Mutating a nanobody against a Streptosporangium anti-sigma factor antagonist

The target was an anti-sigma factor antagonist from Streptosporangium: MRKLQGWEGQGRKLDTSIEDGPESAFTATSGLHGTTLVVRASGELDYCHTSVLRAELGRAWEGLRSPTLILDLSALTFCDSSGIGELLQARHHGLEEGVRLILTGVQGNLARRLNLAGLTQVFEVFPSLTEALEVA

The starting nanobody, numbered sequentially along its chain, was: EVQLVESGGGLVQPGRSLTLSCAASGFTFSSLYMGWYRQAPGKQRELVAAINKRGTFYADSVKGRFTISRDNAKNSIYLQMNSLRPEDTALYYCARYEVSGSGPPGDVWGQGTQVTVSS

The predicted pose of the binder on its target:
């Protein structure tokens, strides 16, 4: 729903155009590998897009078929402090719900930011989705 | 710390039932979840069933046939296995996924109990 503000009642006041840039700098999608739910995040995870990841994770928590969720970050191109905060909130929520959160594809900018923040040991990280699925 | 001991395995004919038990001894800390895994010869270990404070989870291959349950007073979990099939033959492990306050989570495993389903 909505980003229907540009479409509200054919409201001529708030015609939101896609011409200002790519329709989405960040996407999050979910899929099942056996019983293990995998959420893949792509693009730039920043202040403007943490709610997109949060919404997708919310749906994922409700759709779990095992007590393990894998968050595949291999297609992430950017992550700032707001993005790191969202990952920490996901970890906290998993602990509250009894769900194991595994990250994969922690590389480049994200790996450096986690290391500099002293958070590398906080998350359970595997180098690849294949390896993460073997322990899930 | 905690030790996990499985029991209840054995040799049974297809279609029969078994109940596996897993008792924890020693002091237990906060567990994220508890569950049953199995490993057939030459295969990877797989999750069979798990239970956390919000509910239960099952592998597709056992849904409707297996039931996990918990007795918190006895610090134990159980796996009721009905309508057993030869493909259920495996070493069954009990596991707890523990969290420490400051470190990464870690698994605690039992030694396993063998279930063999053969005509």
């Amino acid at each position: 729903m909505r980003k229907l503000q540009g479409w509200e009642g054919q409201g001529r006041k708030l015609d939101t155009s896609i011409e200002d840039g790519p329709e989405s700098a960040f996407t999050a999608t979910s899929g099942l590998h056996g019983t293990t739910l995998v959420v893949r995040a792509s693009g730039e995870l920043d202040y403007c897009h943490t709610s997109v990841l949060r919404a997708e994770l919310g749906r994922a928590w409700e759709g779990l078929r095992s007590p393990t969720l894998i968050l595949d970050l291999s297609a992430l191109t950017f992550c700032d402090s707001s993005g790191i905060g969202e990952l920490l909130q996901a970890r906290h929520h998993g602990l509250e719900e009894g769900v194991r959160l595994i990250l994969t594809g922690v590389q480049g900018n994200l790996a450096r930011r986690l290391n500099l923040a002293g958070l590398t040991q906080v998350f359970e990280v595997f180098p690849s989705l294949t390896e993460a699925l073997e322990v899930a | 710390e905690v030790q996990l001991v499985e029991s209840g395995g054995g040799l049974v004919q297809p279609g029969r039932s078994l109940t596996l038990s897993c008792a924890a001894s020693g002091f237990t800390f906060s567990s994220l979840y508890m569950g049953w895994y199995r490993q057939a010869p030459g295969k990877q270990r797989e999750l069979v069933a798990a239970i956390n404070k919000r509910g239960t989870f099952y592998a597709d291959s056992v849904k409707g046939r297996f039931t996990i349950s918990r007795d918190n007073a006895k610090n134990s979990i159980y796996l009721q296995m009905n309508s057993l099939r030869p493909e259920d033959t495996a070493l069954y492990y009990c596991a707890r996924y523990e969290v420490s306050g400051s470190g990464p989570p870690g698994d605690v495993w039992g030694q396993g109990t063998q279930v063999t389903v053969s005509s």

All structures and effects on binding described here were a computer model's estimates, and none was measured.

The first step, V99N, pushed predicted binding sharply downward from the starting design, which remained the template. In the binder's CDR3, V99 had rested against target L95, and with asparagine there the model found no reliable pose. A polar amide was probably a poor partner for that greasy leucine.

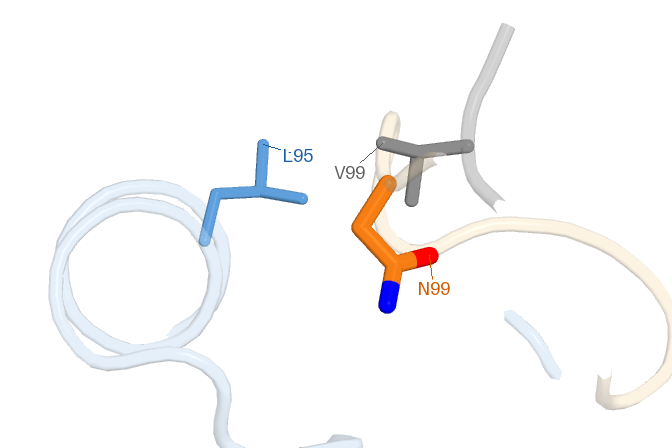
Binder V99N near target L95, with the old side chain in gray, the new one in orange and the target residue in blue. In every panel, a dashed line is a polar contact in that particular model; some don't hold up in repeat predictions, and the text doesn't count them.

When N52S was introduced in CDR2, the modelled complex was much weaker. Binder N52 had lain against target G98 and hydrogen-bonded to its backbone. The variant's placement was uncertain, but serine may have been too short to make that bond.

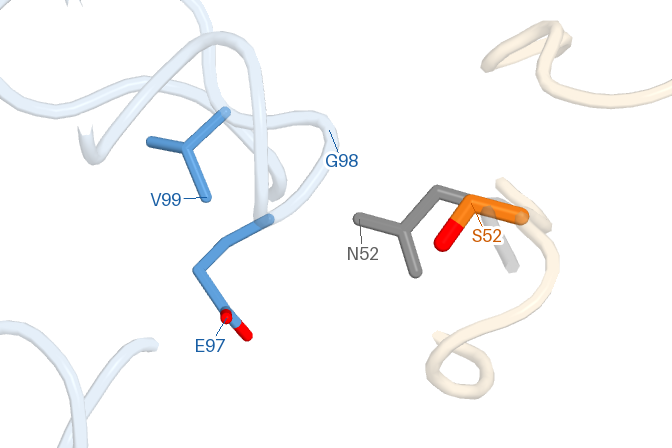
N52S, overlaid on the template's pose, with target E97, G98 and V99.

The predicted affinity of Y97R/V99L came out far behind the template's. In CDR3, Y97 had pressed against target R100 and hydrogen-bonded to both R100 and E124, while binder V99 touched target L95. No dependable pose remained. Arginine may have been repelled by R100, though this step could not separate the two mutations.

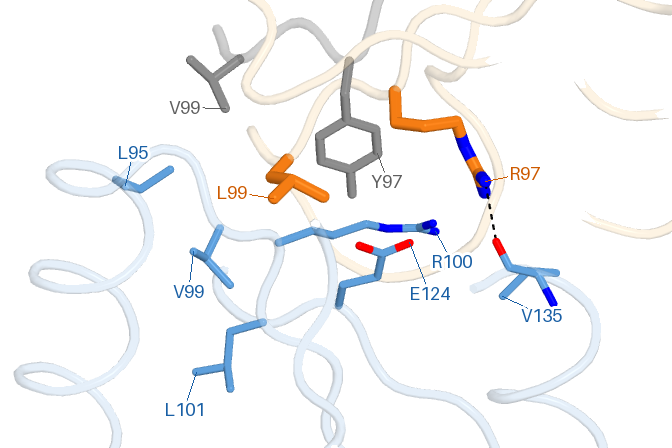
Y97R/V99L with target residues including L95, R100 and E124.

Y58A, in CDR2, was computed to be a far worse binder. Y58 had made no lasting contact with the target, so contacts did not explain why the variant failed to dock convincingly. The ring may have supported the nanobody's own structure.

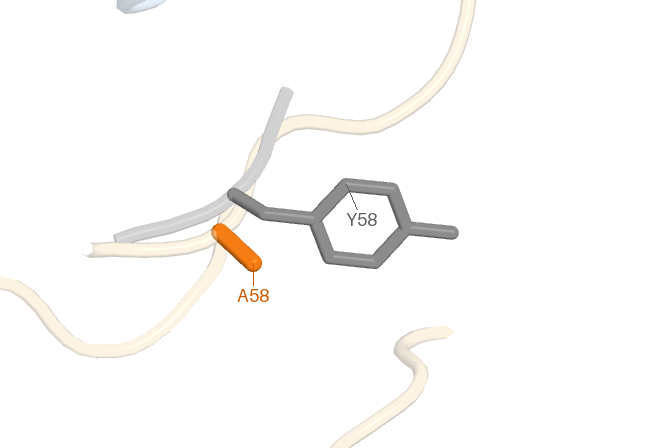
Y58A, with no target residue close enough to be drawn.

Engineered into the template, Y97L loosened predicted binding and left the pose in doubt. Leucine avoided a positive charge, but it offered neither a flat ring to lay against target R100 nor a hydroxyl for the hydrogen bonds to R100 and E124.

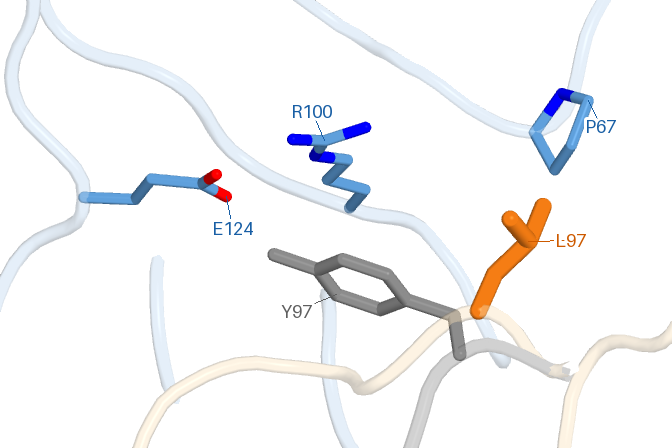
Y97L, overlaid on the template's pose, with target P67, R100 and E124.

The consequence of S31T for complex formation was a predicted gain, and this variant became the template. Neither serine nor threonine at this CDR1 position touched the target consistently, so the contacts gave no explanation. The branched side chain might have steadied the loop.

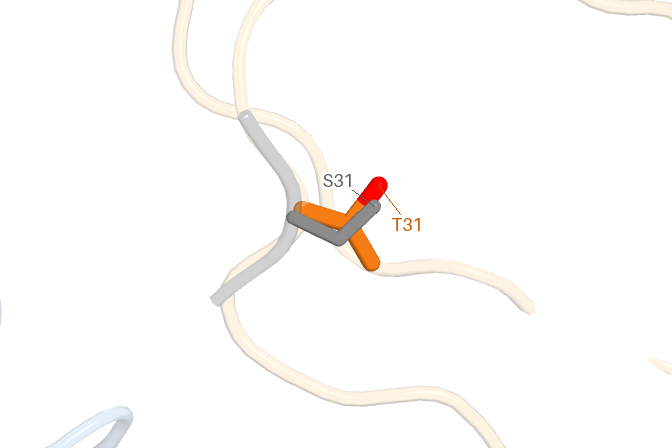
S31T, with no target residue within drawing distance.

Tried again on the new template, V99N drove computed binding steeply downward. Binder V99 had still been touching target L95, and asparagine again left no trustworthy pose. Having T31 apparently did not relieve the need for a nonpolar side chain here.

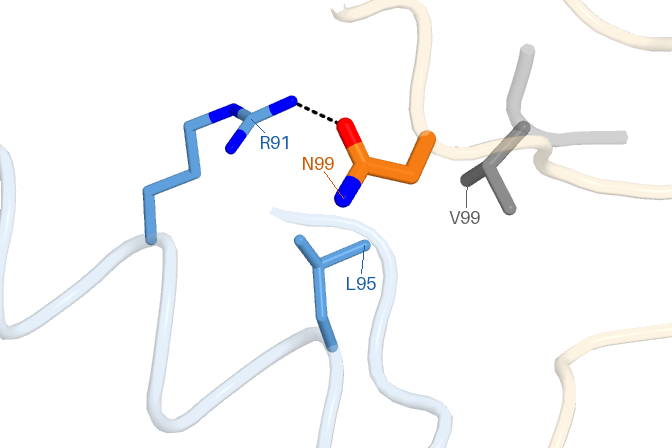
Binder V99N with target R91 and L95.

With P104L in CDR3, the predicted complex was far weaker. Binder P104 had only grazed target Q121, yet the leucine variant could not be placed with confidence. Proline restricts the backbone, so its value may have lain in shaping the loop.

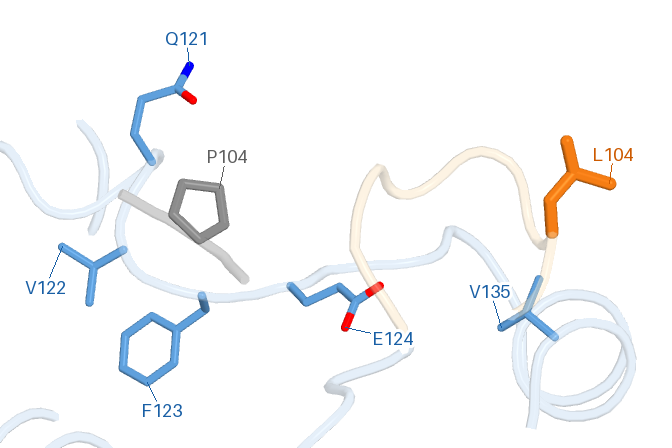
P104L, overlaid on the template's pose, with target Q121 to E124 and V135.

Set against the template, Y97H/S102R fell far behind in predicted affinity and had no clear pose. Binder Y97 had leaned on target R100 and E124 and hydrogen-bonded to both, whereas S102, also in CDR3, had no stable contact. Histidine may have lacked tyrosine's reach, but the added arginine could also have been responsible.

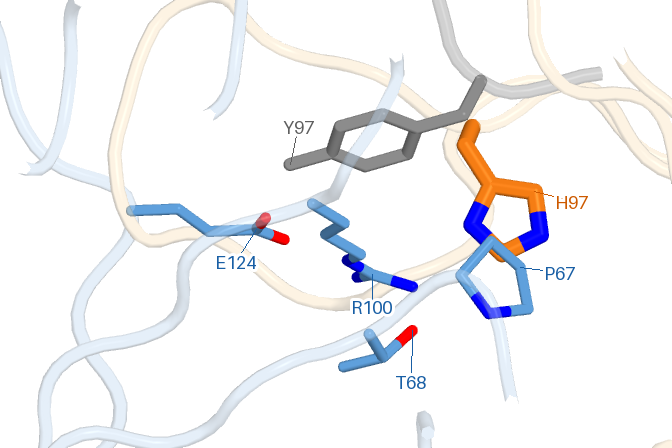
Y97H, overlaid on the template's pose, with target P67, T68, R100 and E124.

P104V was modelled as a much poorer binder. The light touch on target Q121 gave way to an uncertain pose. Valine is closer to proline in size than leucine is, which suggested that the missing ring mattered more than the added bulk.

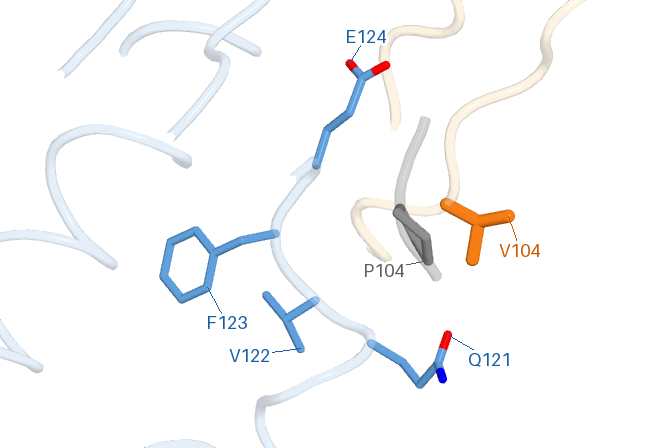
P104V, overlaid on the template's pose, with target Q121 to E124.

Built into the template, F57M greatly loosened predicted binding. In CDR2, F57 had covered the target loop at R65, S66 and P67, and the variant had no settled position. Methionine is also hydrophobic, but its flexible chain probably could not replace a broad, rigid ring.

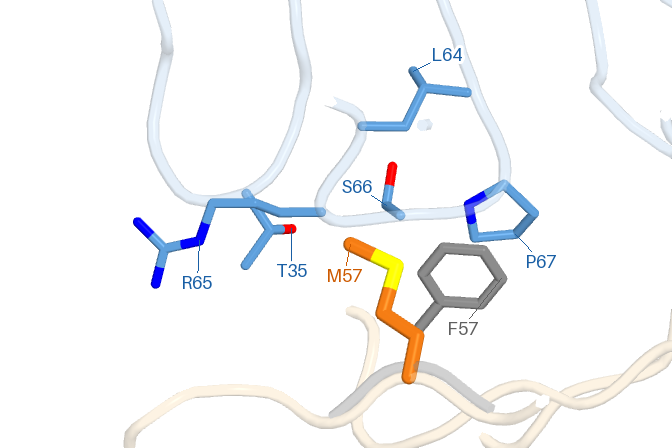
F57M, overlaid on the template's pose, with target T35 and L64 to P67.

For P104A, the computed result was a large loss of binding. Even a small side chain in place of the proline beside target Q121 gave no reliable pose. Leucine, valine and alanine had now fared alike, pointing to backbone constraint as the likely role of P104.

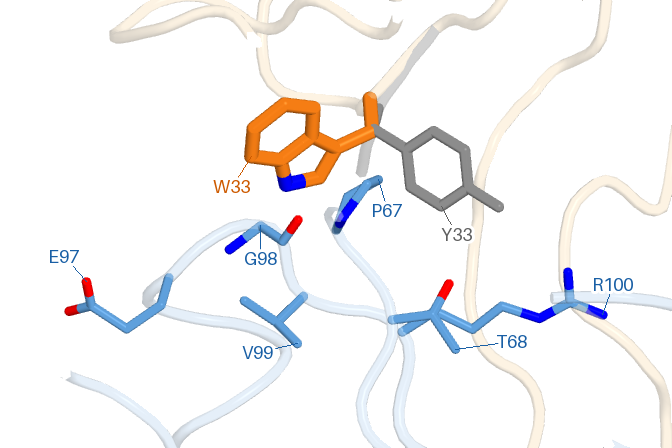
P104A, overlaid on the template's pose, with target Q121 to E124.

Y33W sent expected binding far downward. In CDR1, Y33 had fitted against target P67 and R100, and the model could not position the tryptophan variant with any certainty. The larger double ring may have been too bulky for that space.

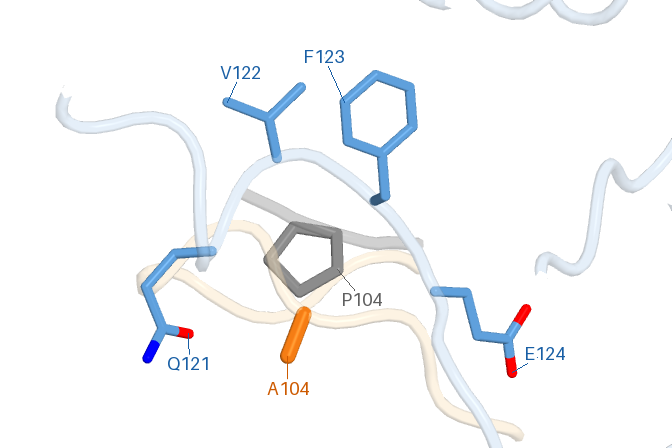
Y33W, overlaid on the template's pose, with target residues including P67, G98 and R100.

When S30T/Y33F was introduced, the predicted complex was tighter, and the pair joined S31T in the template. Binder F33 kept the contacts with target P67 and R100, so these did not require the hydroxyl. Position 30, also in CDR1, made no steady contact before or after. Elsewhere, binder K63 no longer sat near target R65, possibly easing repulsion between positive charges. Neither mutation could be credited alone.

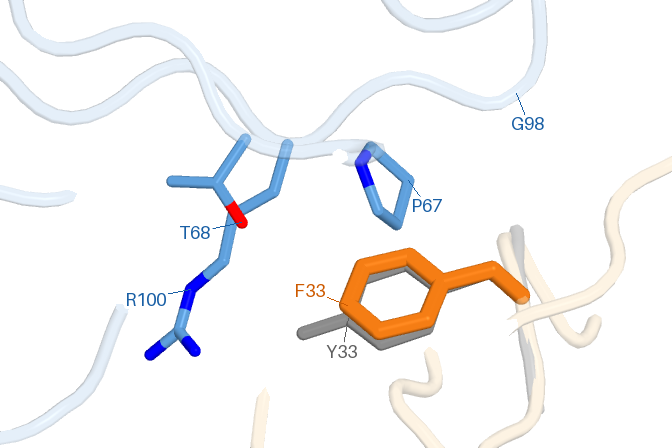
Y33F with target P67, T68, G98 and R100.

The computed affinity of N52L came out far behind that of the updated template. Binder N52 had been hydrogen-bonding to the backbone of target E97 and G98, and the variant lacked a credible pose. Leucine is similar in size, but its side chain cannot form such bonds. Together with N52S, this suggested that both length and polarity mattered.

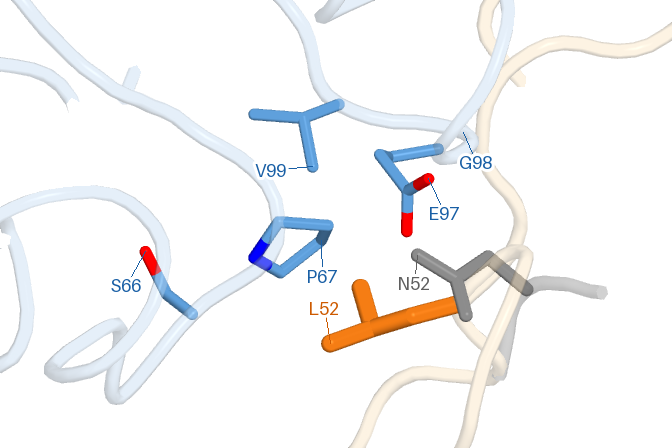
N52L, overlaid on the template's pose, with target residues including E97 and G98.

D107L, in CDR3, was predicted to be a better binder and was carried forward. Aspartate had formed a salt bridge with target R100, and leucine nestled against the same residue. Binder L47 also gained contact with target P67, while binder K53 stopped packing against target E96 and binder Y97 lost its hydrogen bond to R100. Salt bridges carry a cost in shedding water, so nonpolar contact with the arginine may have been worth more.

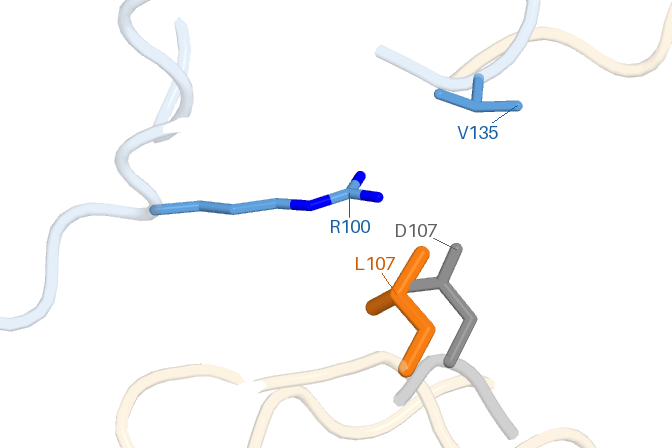
D107L with target R100 and V135.

Placed alone into this template, Y97R severely loosened modelled binding and left the pose unresolved. Binder Y97 had still lain against target R100 and hydrogen-bonded to E124. Arginine could in principle have paired with E124, but losing the ring and adding a positive charge beside R100 probably outweighed that.

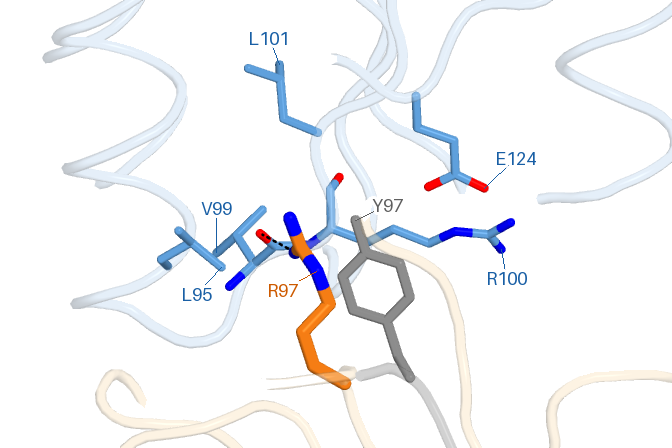
Y97R with target residues including R100, L101 and E124.

The best design overall carried S30T/S31T/Y33F/D107L. It was predicted to bind far better than the start, with moderate confidence in its modelled interface. Its sequence was: EVQLVESGGGLVQPGRSLTLSCAASGFTFTTLFMGWYRQAPGKQRELVAAINKRGTFYADSVKGRFTISRDNAKNSIYLQMNSLRPEDTALYYCARYEVSGSGPPGLVWGQGTQVTVSS

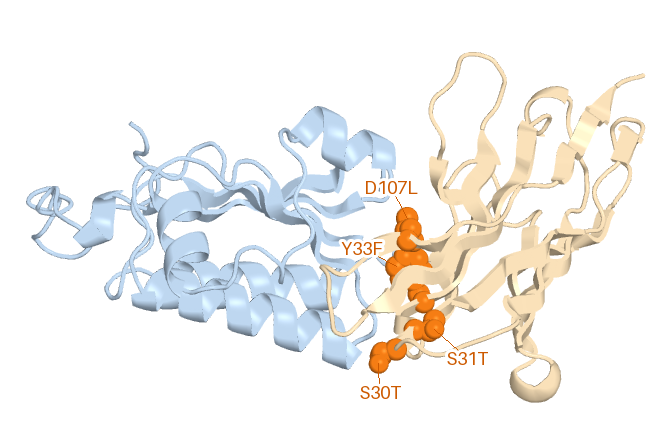
The final complex, with the target in pale blue, the binder in pale orange and the side chains that differ from the start as orange spheres.

Taken together, the predictions favored a binder that covered target P67 and R100 with aromatic and nonpolar side chains. Binder F57 lay along the target's R65 to P67 loop, F33 spanned P67 and R100, and L47 and A50 added contact at P67. Target R100 also met binder L107, preferred over aspartate, and Y97, whose hydroxyl could reach target E124. Binder L32 supplied a hydrophobic partner for target L95.

The favored polar contacts lay mainly along target E96 to G98, where binder N52 and K53 hydrogen-bonded to the backbone and R54 formed a salt bridge with E97. The predictions also preferred threonine at binder position 31 and retention of Y58, V99 and P104, despite their limited contact in the final design. They argued against tryptophan at 33, serine or leucine at 52, methionine at 57, asparagine at 99, and every replacement tried for Y97 or P104.